# A helical minibinder against a bacterial transporter

The starting design is a 90-residue minibinder that rests its third and fourth helices against a bacterial transporter, or possibly one domain of it.

Target: MTQVKDPLHGVTLEAILIDLHARFGWDGLAERVDVRCFSNDPSIKSSLKFLRKTPWARTKVEALYLQEHRPG

Starting design: NNNEENEIITKEMMKEITVELFSEEFGKVIEENGFSEELAKKAGKELFSEVYLIAEDGYKQMKTKKAFEEALRESLELIFEEFVEEVKAQ

Co-folded model of the target and the binder:
Amino acid sequence: MTQVKDPLHGVTLEAILIDLHARFGWDGLAERVDVRCFSNDPSIKSSLKFLRKTPWARTKVEALYLQEHRPG
Amino acid sequence: NNNEENEIITKEMMKEITVELFSEEFGKVIEENGFSEELAKKAGKELFSEVYLIAEDGYKQMKTKKAFEEALRESLELIFEEFVEEVKAQ
Repeated sequence: MTQVKDPLHGVTLEAILIDLHARFGWDGLAERVDVRCFSNDPSIKSSLKFLRKTPWARTKVEALYLQEHRPG
Repeated sequence: NNNEENEIITKEMMKEITVELFSEEFGKVIEENGFSEELAKKAGKELFSEVYLIAEDGYKQMKTKKAFEEALRESLELIFEEFVEEVKAQ
């Protein structure tokens, strides 16, 4: 097990969305990850349902979170 | 073969691929679980609507046909697993 391969250890997708929404708002999220769930009647609940079924979108959201939370 | 991997996906290709993959994979799910024709018809309409929205967002993000097909197959698997669990829980 490589000790640094899960930088999201202990971080739920819901927590990631709450954080990113607080930082950017839905409009800012939609600009950074172009998916309809951030533009059309967005909510934490609906976005979670979409992201859990859409691995490519989830990956983009997780990468954005890591970019905003770099150590140092 | 690499030429097809580099083929830029169009909206028309997205629609065609989505119908083809959905029909193939949903058909397997119906057959494997012995679901009735009536359930398949009704659920198929609802599930395809959900899949199409994912596909429409996905083709804009996946520049090639190959990448789109791979991403769509992952979503179909997740969606159909949930569907089967919901039907069996009824």

All structures and binding effects described here are computed, not measured. Binder helix 3 lies across target R36, F50 and W56, while helix 4 covers target K53 and P55. Residues belong to the binder unless marked as the target's.

## I to Y at position 54, D to E at position 57

I54 touches target F50; D57 contacts target V35, R36 and W56, hydrogen-bonding to that arginine's backbone. In the starting design, these replacements seem highly unfavorable to predicted binding. No reliable pose emerges, perhaps because the larger side chains crowd the interface.

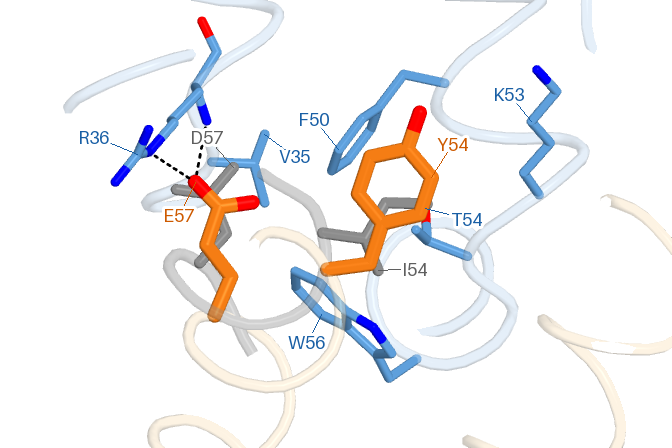
I54 to Y and D57 to E near target R36, F50 and W56, with old side chains gray, new ones orange and target residues blue. These views use one predicted model apiece and draw its polar contacts as dashes; the discussion ignores those that don't recur across predictions.

## E to D at position 50, L to D at position 53

E50 forms a salt bridge with target K53, and L53 grazes target R36. The variant is predicted to grip less firmly than the starting design. D53 gains a salt bridge and backbone hydrogen bond to target R36, but the shorter D50 hardly reaches target K53, a loss that may outweigh the gain.

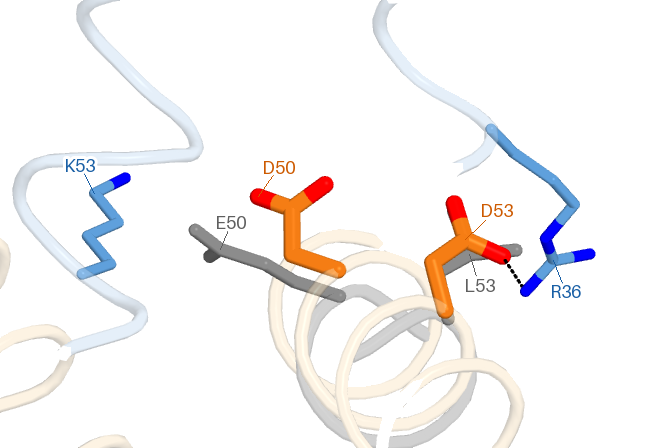
E50 to D and L53 to D with target R36 and K53.

## Q to M at position 61

Q61 hydrogen-bonds to the backbone of target D34 and touches target W56 and K60. The prediction is that methionine strengthens binding. M61 gives up the hydrogen bond but adds target V35 and A57, suggesting that a flexible nonpolar chain suits this patch. Binder K60 also gains a salt bridge to target D34. This variant is carried forward as the best design so far.

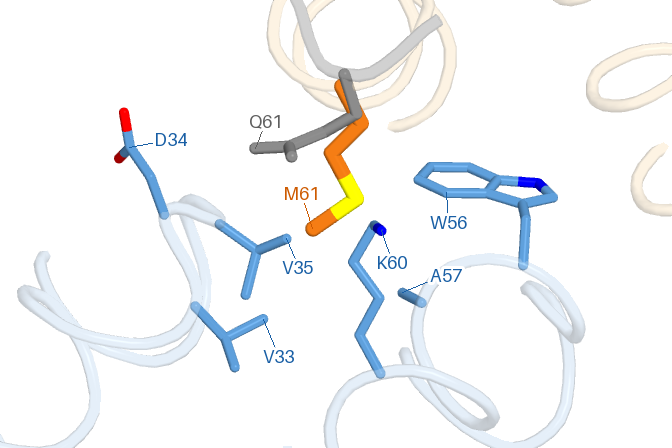
Q61 to M among target D34, V35, W56, A57 and K60.

## A to L at position 71, S to Y at position 75

A71, through its backbone, and S75 both hydrogen-bond to target W56; S75 also bonds to target K53's backbone. Upon replacement, the complex is expected to form far less readily than with the best design so far. Its pose is uncertain, and there may be too little room for bulk here.

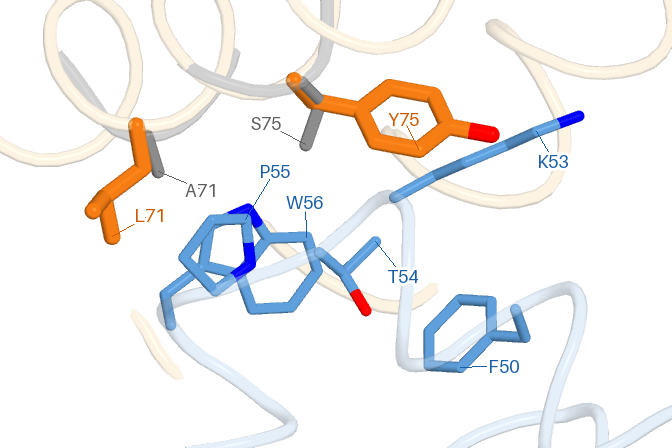
A71 to L and S75 to Y, laid onto the earlier pose, near target K53, P55 and W56.

## L to M at position 53, M to F at position 62

L53 rests against target R36, and the loop residue M62 against target W56. The replacements greatly loosen the modelled grip. Both new residues keep those partners, but binder K60 loses target D34 and A71 loses its hydrogen bond, so the cost may be indirect.

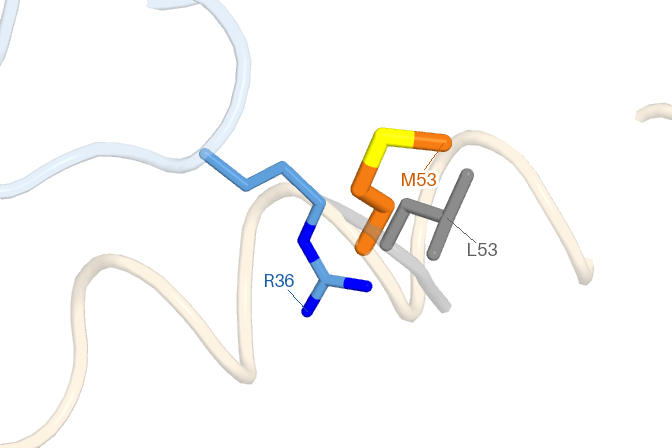
L53 to M beside target R36.

## M to F at position 62

Here only M62, which touches target W56, changes. Interaction is predicted to be disfavored relative to the best design so far. F62 still meets the tryptophan, but I54, D57 and K60 each lose some packing, as though the rigid ring nudges helix 3.

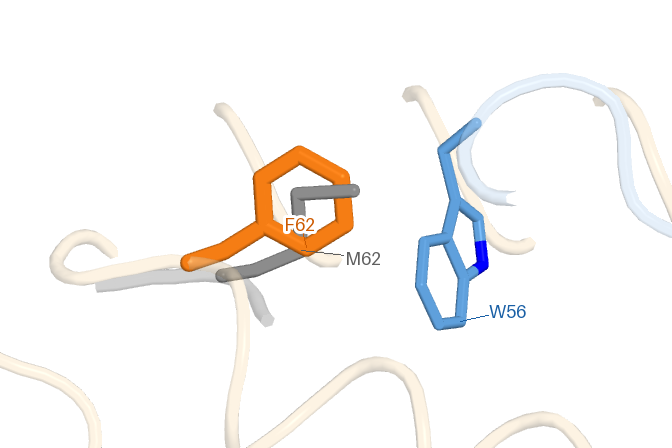
M62 to F beside target W56.

## L to P at position 53

L53 lies in helix 3 against target R36. Proline here seems strongly unfavorable to computed binding. That contact survives, but A71 and S75 lose their hydrogen bonds to target W56. Proline lacks a backbone amide hydrogen and may distort the helix.

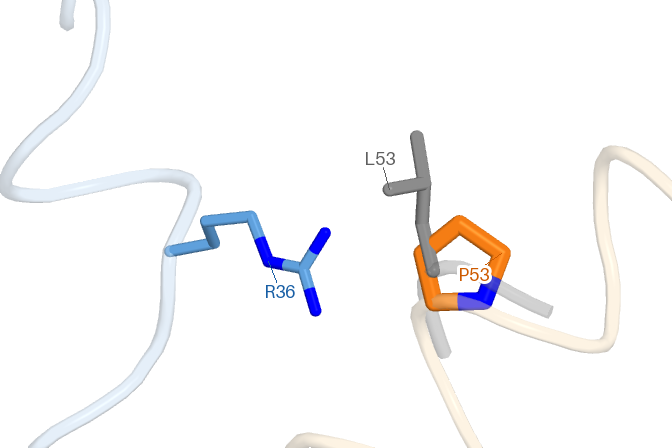
L53 to P beside target R36.

## E to S at position 82

E82 forms a salt bridge with target K53. Serine yields a binder expected to hold less firmly than the best design so far. Short and uncharged, S82 makes no lasting contact, and the missing charge pair probably accounts for the decline.

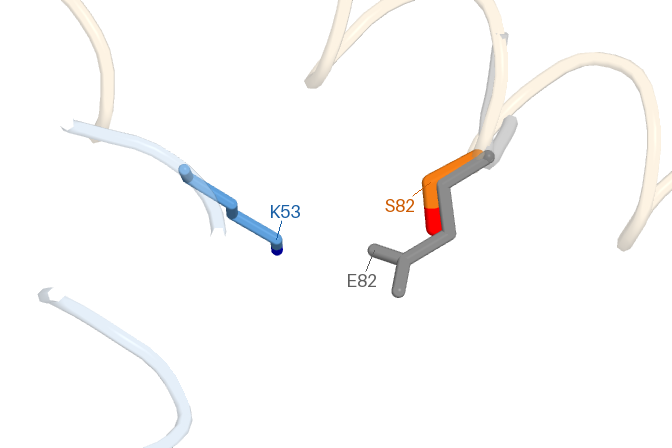
E82 to S near target K53.

## K to E at position 41, M to H at position 61

K41 has no stable target contact, while M61 nestles among target V35, W56, A57 and K60. The expectation is that these replacements weaken binding greatly. H61 hydrogen-bonds to target D34's backbone but leaves target V35 and A57. Lost nonpolar packing is a plausible cause, although E41, still off the interface, may contribute.

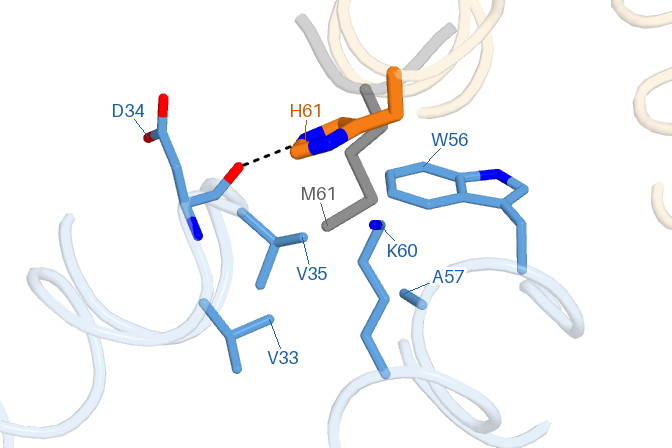
M61 to H among target D34, V35, W56, A57 and K60.

## M to A at position 62

M62 leans on target W56. With alanine, the modelled complex forms much less readily. A62 no longer holds that contact, and the hydrogen bonds from A71 and S75 to the tryptophan vanish, suggesting that a large residue here supports its neighbors.

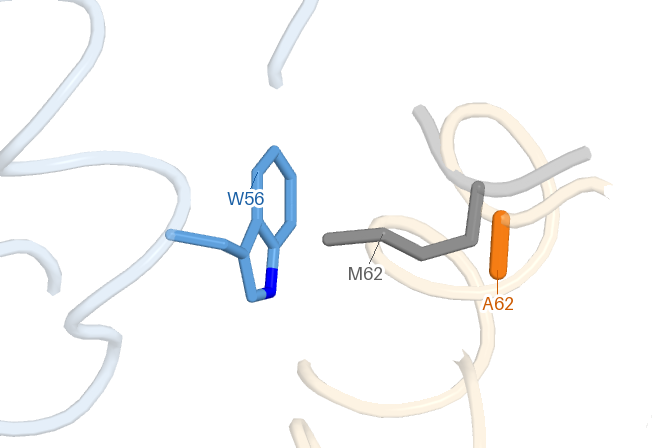
M62 to A near target W56.

## M to N at position 61, L to D at position 78

M61 covers the patch around target V35 and W56; L78 lies against target K53 and P55. The replacements sharply loosen the predicted grip. No dependable pose results, possibly because polar groups are costly to bury against these surfaces.

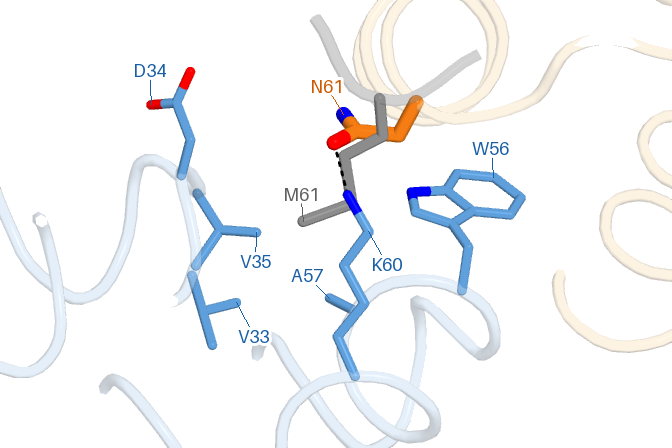
M61 to N near target V35, W56 and A57.

## D to E at position 57, A to R at position 71

D57 bonds to target R36's backbone and touches target V35, F50 and W56; A71 also adjoins that tryptophan. Under this variant, interaction is expected to be heavily disfavored. The binder cannot be placed reliably, and either longer side chain could overfill its site.

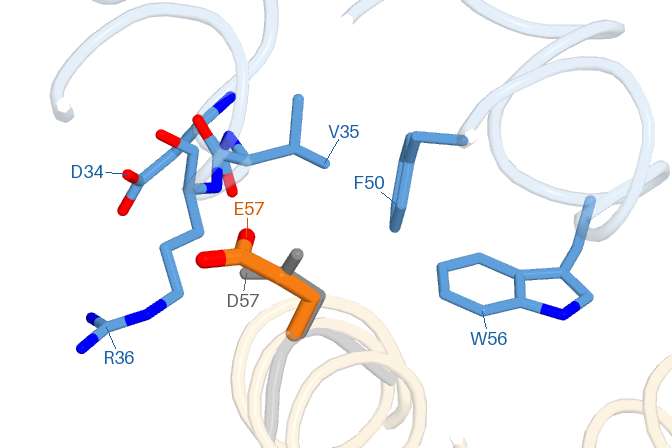
D57 to E, laid onto the earlier pose, near target R36, F50 and W56.

## D to N at position 57, K to R at position 60

D57 holds target R36's backbone, and binder K60 pairs with target D34. Placed in the best design so far, these replacements appear very unfavorable to predicted binding. The pose is unresolved; the lost negative charge or the bulkier arginine could be responsible.

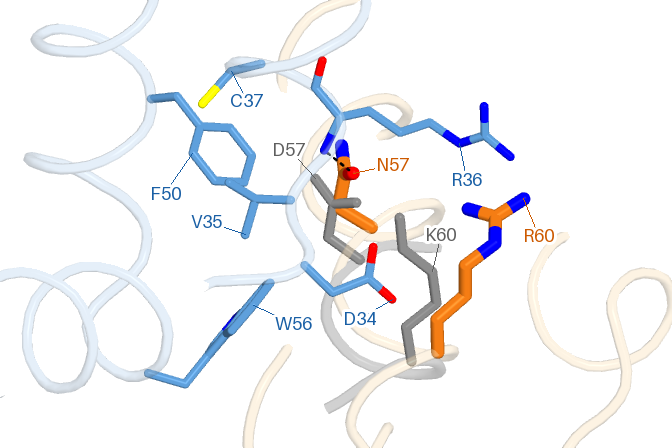
D57 to N and binder K60 to R near target D34, R36 and W56.

## I to F at position 54, L to N at position 78

I54 contacts target F50, T54 and W56, and L78 contacts target K53 and P55. The resulting binder is computed to grip far less firmly. No convincing pose is found. The ring may fit poorly, or asparagine may remove useful nonpolar packing.

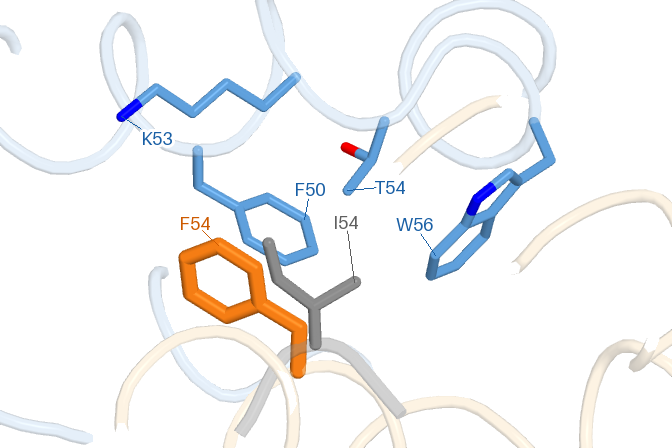
I54 to F, laid onto the earlier pose, near target F50, T54 and W56.

## E to R at position 74

E74 only brushes target P55 and W56. The prediction is that arginine weakens binding severely. No trustworthy pose remains, which such light contacts do not explain. Reversing the charge near a basic target surface is one possible cause.

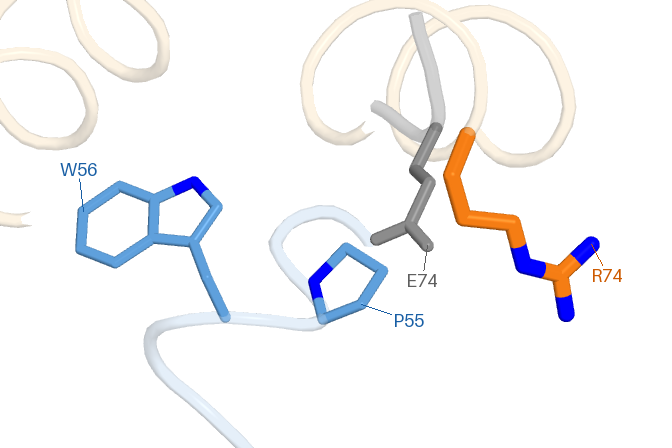
E74 to R near target P55 and W56.

## L to S at position 53, S to N at position 75

L53 touches target R36, and S75 hydrogen-bonds to target K53 and W56. After replacement, the complex is predicted to form far less readily. S53 hydrogen-bonds to target R36 and N75 keeps both of serine's bonds, yet I54, D57 and K60 lose some packing. The added polar contacts apparently fail to compensate.

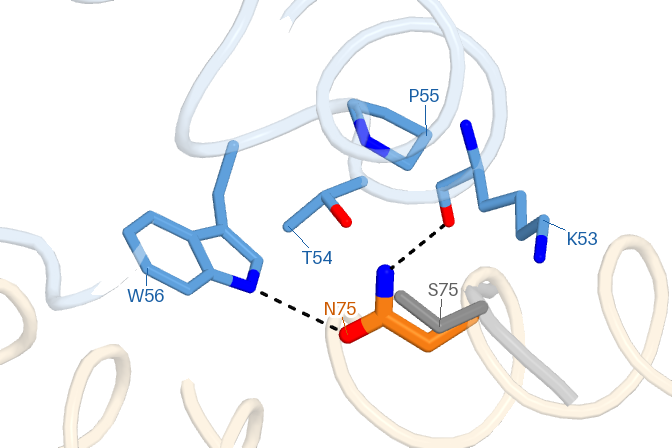
S75 to N among target K53, T54, P55 and W56.

## M to F at position 62, E to P at position 77

M62 touches target W56, while E77 in helix 4 has no lasting target contact. The replacements tighten the modelled grip relative to the best design so far, and both are kept. F62 meets the same tryptophan and P77 stays off the interface, so contacts do not explain the gain. Since F62 alone fares worse, proline appears to help in its company, perhaps by adjusting helix 4. P77 alone is untested.

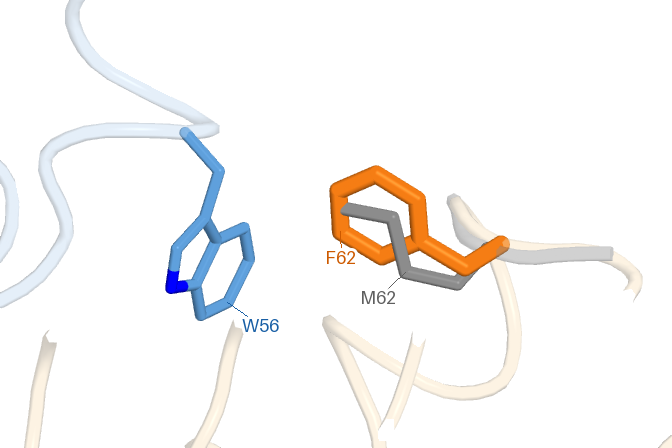
M62 to F against target W56.

## The best design and what the predictions favor

The best design overall carries Q to M at position 61, M to F at position 62 and E to P at position 77. It is predicted to bind far better than the starting design, with a confidently modelled interface.

Sequence: NNNEENEIITKEMMKEITVELFSEEFGKVIEENGFSEELAKKAGKELFSEVYLIAEDGYKMFKTKKAFEEALRESLPLIFEEFVEEVKAQ

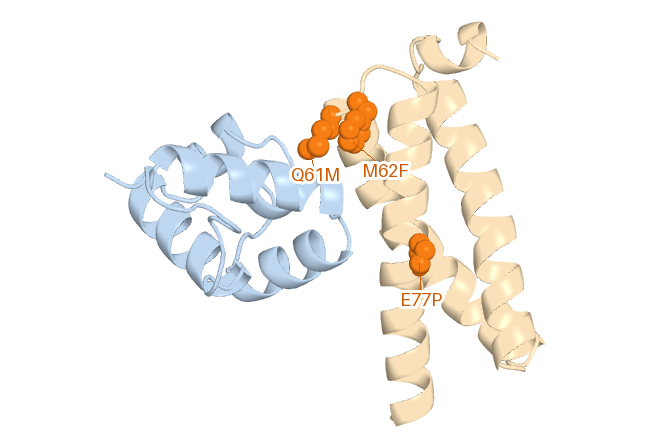
The whole complex, with the target pale blue, the binder pale orange and side chains that differ from the start as orange spheres.

The predictions favor surrounding target W56 with nonpolar I54 and M61, a large hydrophobic residue at position 62, and small A71 and S75. Phenylalanine at 62 is favored only alongside P77. Target K53 is best served by acidic E50 and E82 at its charged tip, with L78 and I79 providing nonpolar packing. L53, E56 and D57 engage target R36, and binder K60 pairs with target D34.

They disfavor proline at 53, alanine at 62, arginine at 74 and serine at 82. They also argue against enlarging positions 54, 71 or 75, replacing D57, or making 61 or 78 polar, though most of that evidence comes from paired replacements whose effects cannot be separated.